Reading an antibody interface with a ferric siderophore reductase

A tyrosine in a surface loop is the landmark of this site on the NADPH-dependent ferric siderophore reductase from Betaproteobacteria. The site also includes a histidine on a strand and glutamates on helices.

Target sequence: MIPTGFDWHLLIGDDTALPAIARRLEELPAGTRAAAVIEVADPSARIEFTTRAELHLVWCYRNETGYRGEPLLQAVREIYLPEDGEGYVWAAGESATMRAVRYHLCTERGVDKSRIRAASYWKQGAVAVHENLDD

Starting antibody Fv: VH: QVQLQQPGADLVRPGVSVKLSCKASGYTSTSSYFNWVKQRPGQGLEWIGMIRPALGYIRLSQKFKDKATLTVDKSSSTAYMQLSSPTSEDSAVYYCARNKGKRRLMDYWGQGTLVTVSA VL: DIVLTQSPASLTVSLGQRATISCRASKSVSSFGTNYLEWYQQKPGQPPKLLIYRASKLQSGIPARFSGSGSRTDFTLTINPVEADDVATYYCQQNLEPPHTFGGGTKLEIK

The two are predicted to dock like this:
């Protein structure tokens, strides 16, 4: 369920959040201004969205070093936010990345904490555990 | 008043990297970017990339990712662009440009550095 | 990358007349209702100078005879009336998404 009554929506996520982003975009009323910033593995993973909103869609792609979340955060730092109207931010993906996104938007961009939901869908922890066992 | 100072010309041998400078004076905003723009003789403008000194944030056009390296020296308010392995295709005027406020506009431009890569 | 296509490539007008320059984007340059499209003027031997930002807002110090209009993908720079000082090449640029691409330019000449 998306909050109602907002003039604009910013949707942020990785491929684990694609179904939720698609559903939210389908439910937005006509006349809503929206942007979506989405990190996927490569351009072949893009999908088309059905929406009545005026949508600014930004795709970003994982870097070759396996540094997941860095392209997403970089794109979020670059997105313009509206100067007027009431807005809502929804974000979901990797735990550390979502904390960084929330920190940036709230602390550096001034998004009210009551106007953002950032959810951790997964956590990149298993790789670090394997590396510690080798040393 | 913001001013961007660039050397007027640089003659470069093929394959010898060159580092172009852009010194800013009279400037105060920490959210400002240095932008770099290429213009070949008789041609249009081509955006190379930008760097935000406060965060070290860099964005490059994909075309230039293996050609240009952007850095900044915050103590001297000087941005640099290094061109690696120059060829005749790199002969051009290179401008730096900055925004005055927090918007990513190019309000202020340097006079440009003419790079000539000798045959 | 967002491609900006300017037309015409060159334009000759009489002093005192209207000049109209078009810029078309391959993708909308609008986000949240704001159009991130700029116009620049470049005279020979000089760096570009910002004229119009966000499609229609006049930069400080630019004469009111310059104006911009359009939205999303289709934009126009209008110079009315054209003066001798306006002989230059004009470029549109988008700064919504990196790379912040330029149009190919339009040369304005006085007849």
């Amino acid at each position: 369920m998306i909050p109602t009554g907002f003039d604009w929506h910013l949707l942020i996520g990785d491929d684990t959040a694609l179904p939720a982003i698609a559903r939210r975009l389908e439910e937005l009323p006509a006349g809503t201004r929206a942007a979506a910033v989405i990190e996927v593995a490569d351009p072949s993973a893009r999908i088309e969205f059905t929406t009545r909103a005026e949508l600014h869609l930004v795709w970003c792609y994982r870097n070759e070093t396996g540094y997941r979340g860095e392209p997403l955060l970089q794109a979020v730092r670059e997105i313009y936010l509206p100067e007027d109207g009431e807005g809502y931010v929804w974000a979901a993906g990797e735990s550390a990345t979502m904390r960084a996104v929330r920190y940036h938007l709230c602390t550096e961009r001034g998004v009210d904490k009551s106007r953002i939901r950032a959810a951790s869908y997964w956590k990149q922890g298993a790789v670090a555990v394997h590396e510690n066992l080798d040393d | 008043q913001v001013q961007l100072q660039q050397p007027g010309a640089d003659l470069v041998r093929p394959g010898v990297s060159v580092k172009l400078s852009c010194k800013a004076s009279g400037y105060t905003s920490t959210s400002s970017y240095f932008n770099w723009v290429k213009q070949r003789p008789g041609q249009g403008l081509e955006w190379i990339g930008m760097i935000r000194p406060a965060l070290g944030y860099i964005r490059l056009s994909q075309k230039f990712k293996d050609k240009a390296t952007l850095t900044v020296d915050k103590s001297s308010s000087t941005a640099y662009m290094q061109l690696s392995s120059p060829t005749s295709e790199d002969s051009a005027v290179y401008y730096c440009a900055r925004n005055k406020g927090k918007r990513r506009l190019m309000d202020y431009w340097g006079q440009g550095t003419l790079v000539t890569v000798s045959a | 990358d967002i491609v900006l296509t300017q037309s015409p490539a060159s334009l000759t007008v009489s002093l005192g007349q209207r000049a109209t320059i078009s810029c078309r984007a391959s993708k909308s340059v609008s986000s949240f209702g704001t159009n991130y499209l700029e116009w620049y003027q470049q005279k020979p031997g000089q760096p570009p100078k910002l004229l119009i930002y966000r499609a229609s807002k006049l930069q400080s110090g630019i004469p009111a005879r310059f104006s911009g209009s359009g939205s999303r993908t289709d934009f126009t720079l209008t110079i009315n009336p054209v003066e001798a000082d306006d002989v230059a090449t004009y470029y549109c640029q988008q700064n919504l998404e990196p790379p912040h691409t330029f149009g190919g330019g339009t040369k304005l000449e006085i007849k």

Nothing here comes from measurement: structures and outcomes alike are predictions. Antibody residues carry H: or L: for the heavy or light chain and are numbered sequentially along each chain. Unprefixed residues, such as the tyrosine Y80 and the histidine H56, belong to the target. Each round modifies the running best, initially the starting design, and is compared with it.

Round 1. Problem: Does H:L55F/H:R104H outperform the running best? Solution: No, it is predicted to bind far worse and is dropped. Beforehand, H:L55 in CDR-H2 has no stable contact, while H:R104 in CDR-H3 lies against E78 and Y80 and hydrogen-bonds to the E78 backbone. The variant cannot be placed reliably on the target. Histidine may be too short to keep that bond, but this round cannot separate the two replacements.

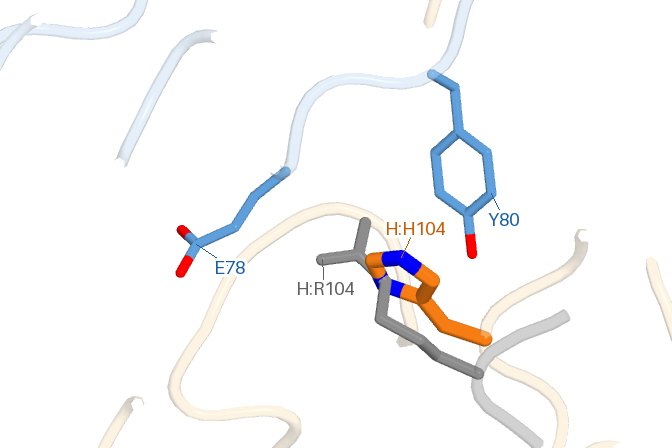
H:R104H beside E78 and Y80, with the old side chain gray, the new one orange and target residues blue. The close-ups each come from a single predicted structure, whose polar contacts are dashed; a bond that most other predictions lack is treated as absent in the text.

Round 2. Problem: Is L:Y36L affinity-enhancing, affinity-reducing or neutral? Solution: It is predicted to enhance affinity and joins the running best. Both side chains at this CDR-L1 position rest against Y80. Elsewhere, H:L55 reaches E108, H:R104 hydrogen-bonds to the R77 backbone and L:T34 hydrogen-bonds to Y80. Meanwhile, H:R104 and L:N95 let go of Y80, and L:K27 loses its bond to the target's L57 backbone. The smaller leucine may let the interface settle differently while preserving hydrophobic contact.

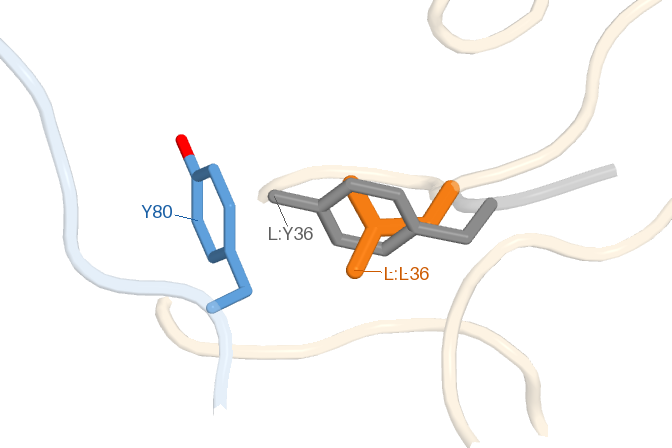
L:Y36L beside Y80.

Round 3. Problem: With L:E97G/L:P98I, is binding tightened or loosened? Solution: Greatly loosened in the prediction, so the pair is discarded. In CDR-L3, L:E97 only grazes H56 and glycine makes no lasting contact; isoleucine sits against E78 as proline does. L:F32 gains contact with H9, but the L:T34 bond to Y80 disappears. Adding glycine and removing proline could each make the loop too flexible.

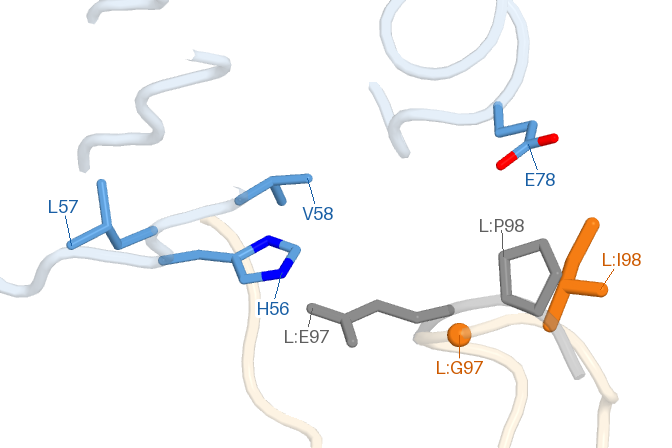
L:E97G/L:P98I with target residues H56, L57, V58 and E78.

Round 4. Problem: Is H:L55F alone positive, negative or null for affinity? Solution: Positive, as modelled, and it is carried forward. Phenylalanine takes over leucine's contact with E108, while H:R104 loses its bond to the R77 backbone. The broad ring may cover the glutamate's carbon chain better. This points to H:R104H as the trouble in round 1, although the background now differs.

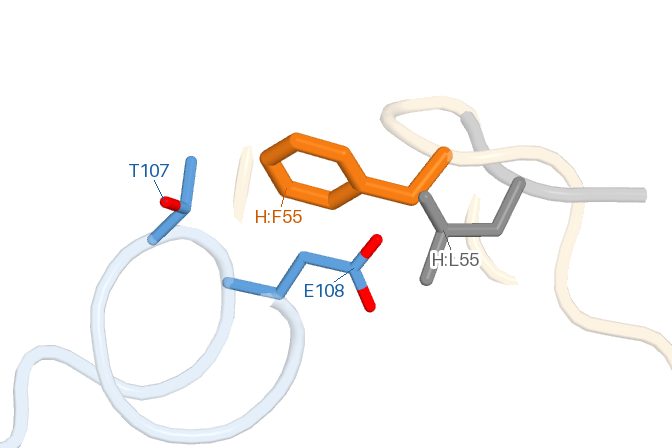
H:L55F near T107 and E108.

Round 5. Problem: How does L:K57T alter the interaction? Solution: Predicted binding is essentially unaltered, and the running best stays. Neither lysine nor threonine at this CDR-L2 position makes a persistent target contact, which probably explains the indifference.

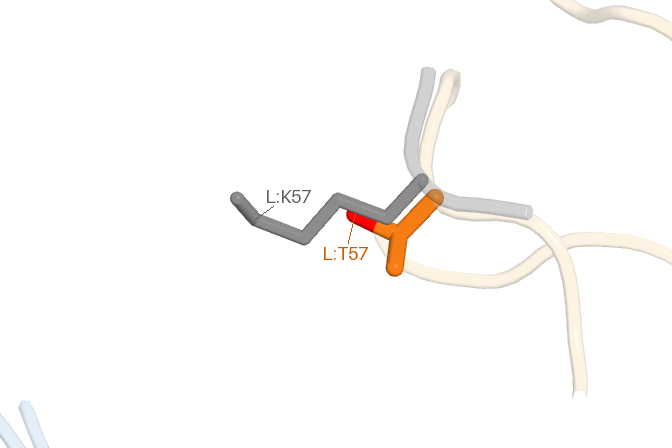
L:K57T, with no target residue near enough to draw.

Round 6. Problem: Does L:P98S bind better than the running best? Solution: No, it is expected to underperform, so proline stays. Serine replaces packing against E78 with a hydrogen bond, but H:Y57 loses both its packing and its hydrogen bond there. A new salt bridge from H:R103 to E83 and a bond from L:E97 to H56 apparently fail to compensate. Proline's rigidity may help organise the contacts around E78.

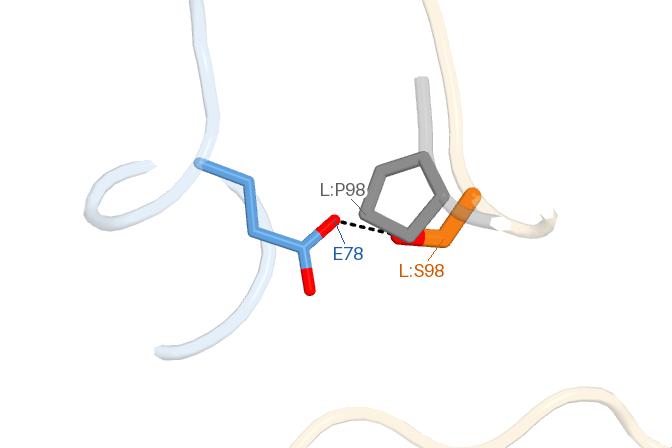
L:P98S beside E78.

Round 7. Problem: Does L:S30G/L:L36E enhance affinity, reduce it or neither? Solution: It sharply reduces predicted affinity and is set aside. In the running best, L:S30 in CDR-L1 brushes H56 and L:L36 rests on Y80; the variant has no dependable bound arrangement. A charge may suit the Y80 ring poorly, though glycine could also unsettle the loop.

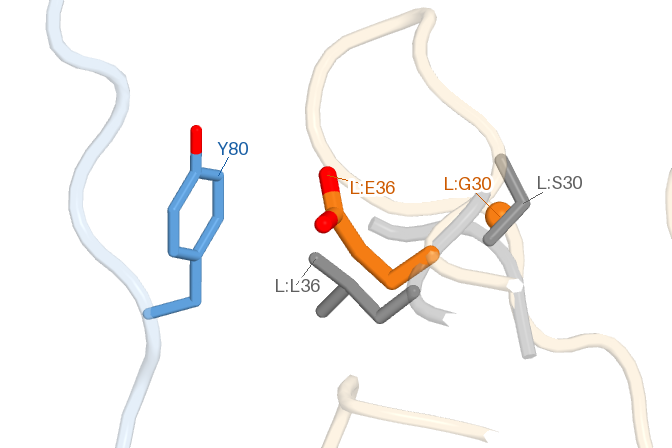
L:S30G/L:L36E with Y80.

Round 8. Problem: Does L:P98E tighten or loosen binding? Solution: It loosens computed binding greatly and is rejected. Where proline nestles against E78, glutamate brings a second negative charge close. Repulsion probably adds to the cost of losing proline.

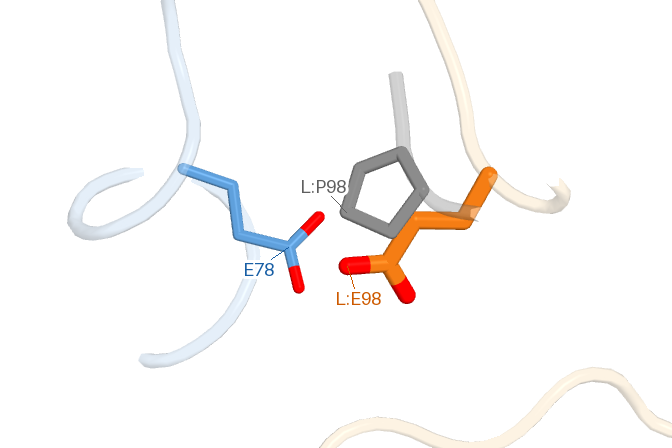
L:P98E beside E78.

Round 9. Problem: Does H:R104Y rate as positive, negative or null? Solution: Negative for predicted affinity, so arginine remains. Tyrosine leans on Y80 but gives up the hydrogen bond to the E78 backbone. A long, flexible donor seems more useful here than a ring, consistent with the histidine in round 1.

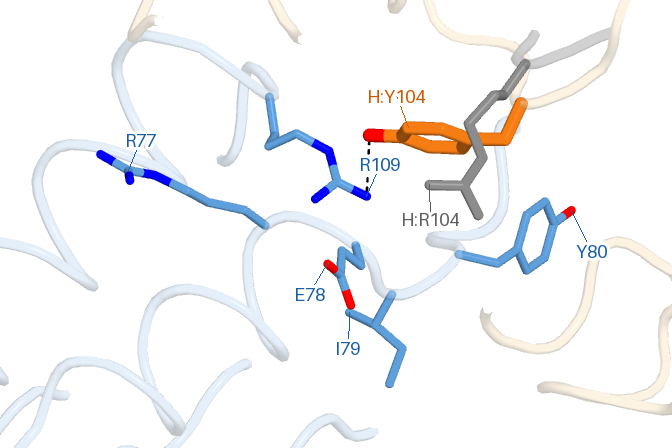
H:R104Y among R77, E78, I79, Y80 and R109.

Round 10. Problem: What does L:L36A/L:L96F do to the interaction? Solution: The modelled interaction is greatly diminished, and both leucines stay. L:L36 contacts Y80 and L:L96 in CDR-L3 contacts H56, but the variant finds no convincing position on the target. Alanine may leave a gap or phenylalanine may crowd the histidine; either could be responsible.

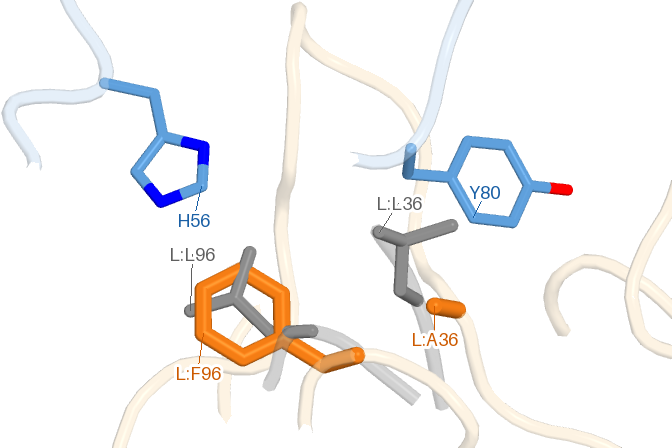
L:L36A/L:L96F with H56 and Y80.

Round 11. Problem: Is H:R103N/L:S31Y an improvement on the running best? Solution: No, its predicted binding is far poorer, and it is dropped. H:R103 in CDR-H3 lies against E83, while L:S31 in CDR-L1 touches and hydrogen-bonds to H56. The variant's placement is too uncertain to assign contacts. Tyrosine may be too bulky for serine's space, and losing arginine may also cost something.

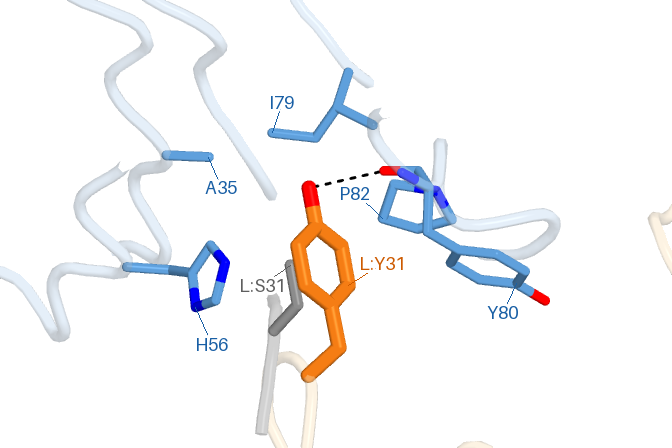
L:S31Y among A35, H56, I79, Y80 and P82.

Round 12. Problem: Is H:Y57R/L:L96Y enhancing, reducing or neutral for affinity? Solution: Strongly reducing, by prediction, so neither replacement is kept. H:Y57 in CDR-H2 spans Q74, R77 and E78 and hydrogen-bonds to E78. Arginine instead forms a salt bridge with E108 while approaching the like-charged R77. L:Y96 keeps the H56 contact and adds a hydrogen bond. CDR-L1 gains contacts with H56, Y80 and H9, but the bonds from L:S31 to H56 and L:F32 to R33 go, as does L:R54's contact with Y80. Repulsion and crowding are both plausible causes.

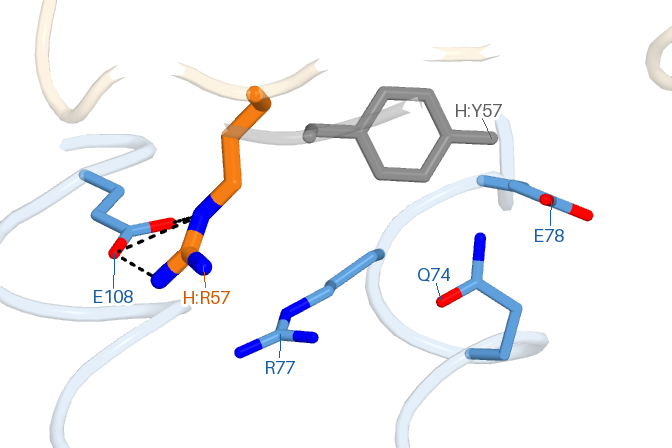
H:Y57R among Q74, R77, E78 and E108.

Round 13. Problem: With H:R103G, is binding tighter or looser? Solution: Looser, as computed, so arginine is retained. Glycine gives up the contact with E83, and L:R54 no longer touches Y80. A long, positive side chain probably suits this acidic spot, and glycine may also slacken CDR-H3.

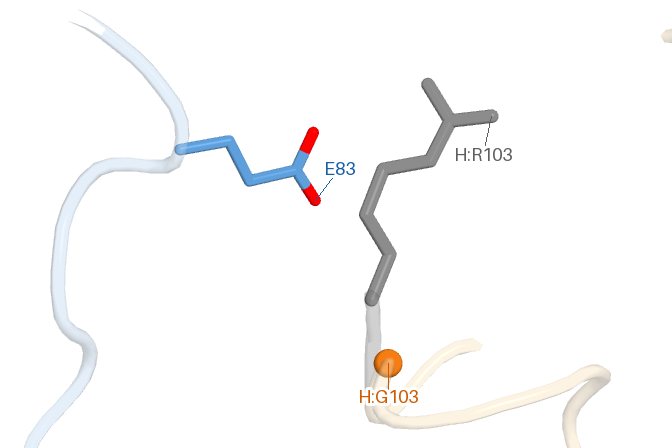
H:R103G near E83.

Round 14. Problem: Is H:G56D/L:S31A positive, negative or null? Solution: Positive for predicted affinity, and the pair enters the running best. Neither H:G56 nor H:D56 in CDR-H2 holds a target contact. Alanine still sits against H56, without serine's hydrogen bond, while L:F32 gains contact with the target's L81 and loses its backbone bond to R33. A small nonpolar residue may seat CDR-L1 better, but neither replacement can be credited alone.

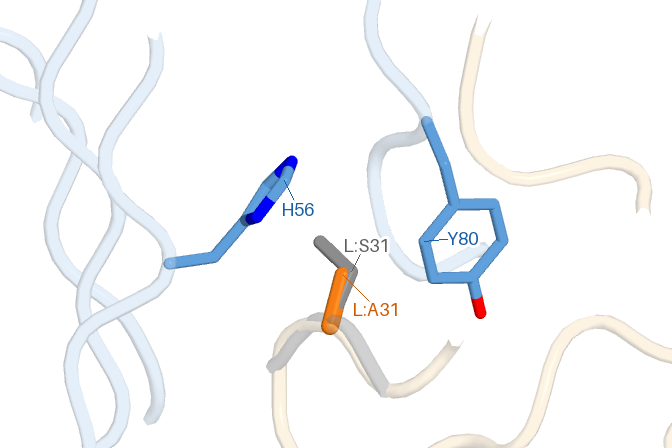
L:S31A with H56 and Y80.

Round 15. Problem: How does L:S30T change the interaction? Solution: It leaves predicted binding about the same and is not adopted. Serine and threonine both merely skim H56, so the added methyl group seems to have little to act on.

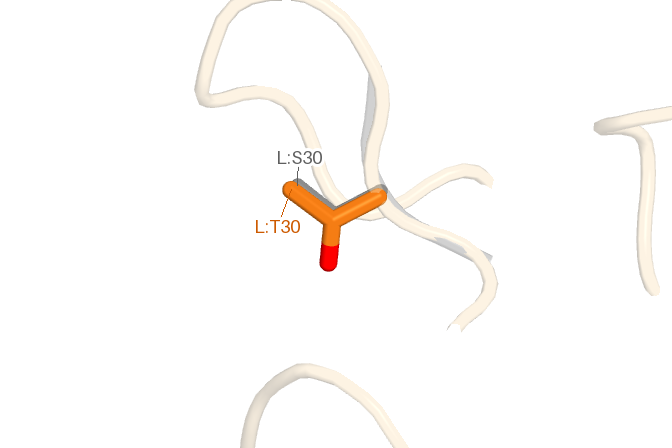
L:S30T, with no target residue close enough to show.

Round 16. Problem: Does L:L96P outperform the running best? Solution: No, it is predicted to bind much more weakly, and leucine stays. Proline scarcely reaches H56, and a new contact between L:E97 and that histidine does not appear to make up for it. Lost side-chain reach or a constrained backbone could explain the drop.

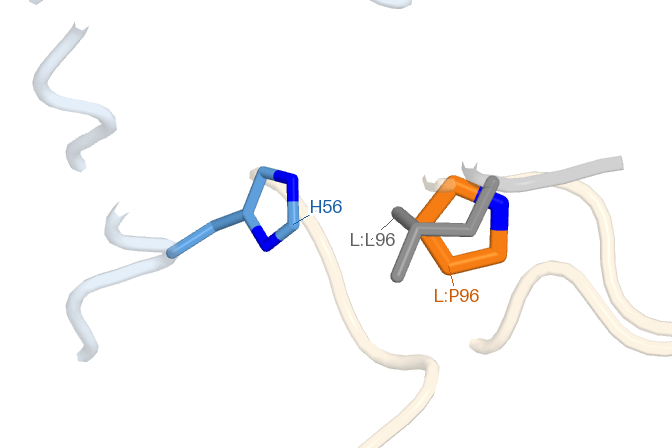
L:L96P beside H56.

The best design overall carries H:L55F/H:G56D/L:S31A/L:Y36L. It is predicted to bind far better than the start, with a confidently modelled interface.

Final sequence: VH: QVQLQQPGADLVRPGVSVKLSCKASGYTSTSSYFNWVKQRPGQGLEWIGMIRPAFDYIRLSQKFKDKATLTVDKSSSTAYMQLSSPTSEDSAVYYCARNKGKRRLMDYWGQGTLVTVSA VL: DIVLTQSPASLTVSLGQRATISCRASKSVSAFGTNLLEWYQQKPGQPPKLLIYRASKLQSGIPARFSGSGSRTDFTLTINPVEADDVATYYCQQNLEPPHTFGGGTKLEIK

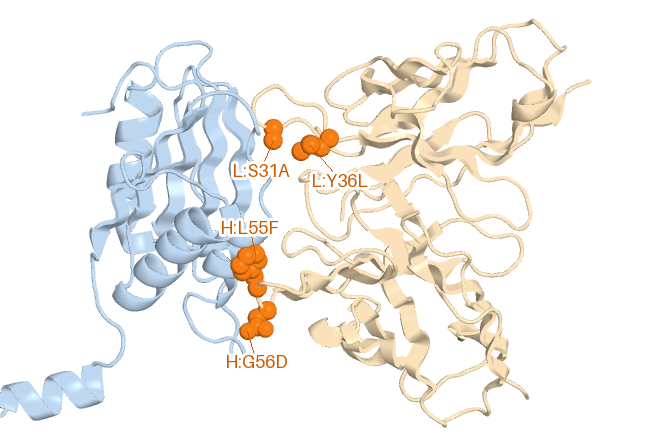
The whole final complex, with the target pale blue, the binder pale orange and side chains that differ from the start as orange spheres.

What does this target want? Around Y80, the predictions favor hydrophobic packing: leucine rather than tyrosine at L:36, supported by L:T34 and by L:F32, whose ring also meets W8, R33, A34, A35, L81 and P82. At H56 they favor leucine at L:96 and a small residue at L:31.

Around E78, they favor proline at L:98, the packing and hydrogen bond of H:Y57, the salt bridge of H:R59 and the bond from H:R104 to the target backbone. Phenylalanine at H:55 suits E108. Near E83, L:R54 supplies a salt bridge, and arginine is preferred to glycine at H:103.

The predictions disfavor a negative charge beside E78, removing proline from L:98, introducing it at L:96 and putting a ring at H:104. Paired replacements suggest, less firmly, avoiding positive charge beside R77, bulky rings against H56, and a tiny or charged residue at L:36. A new hydrogen bond or salt bridge does not by itself improve predicted binding.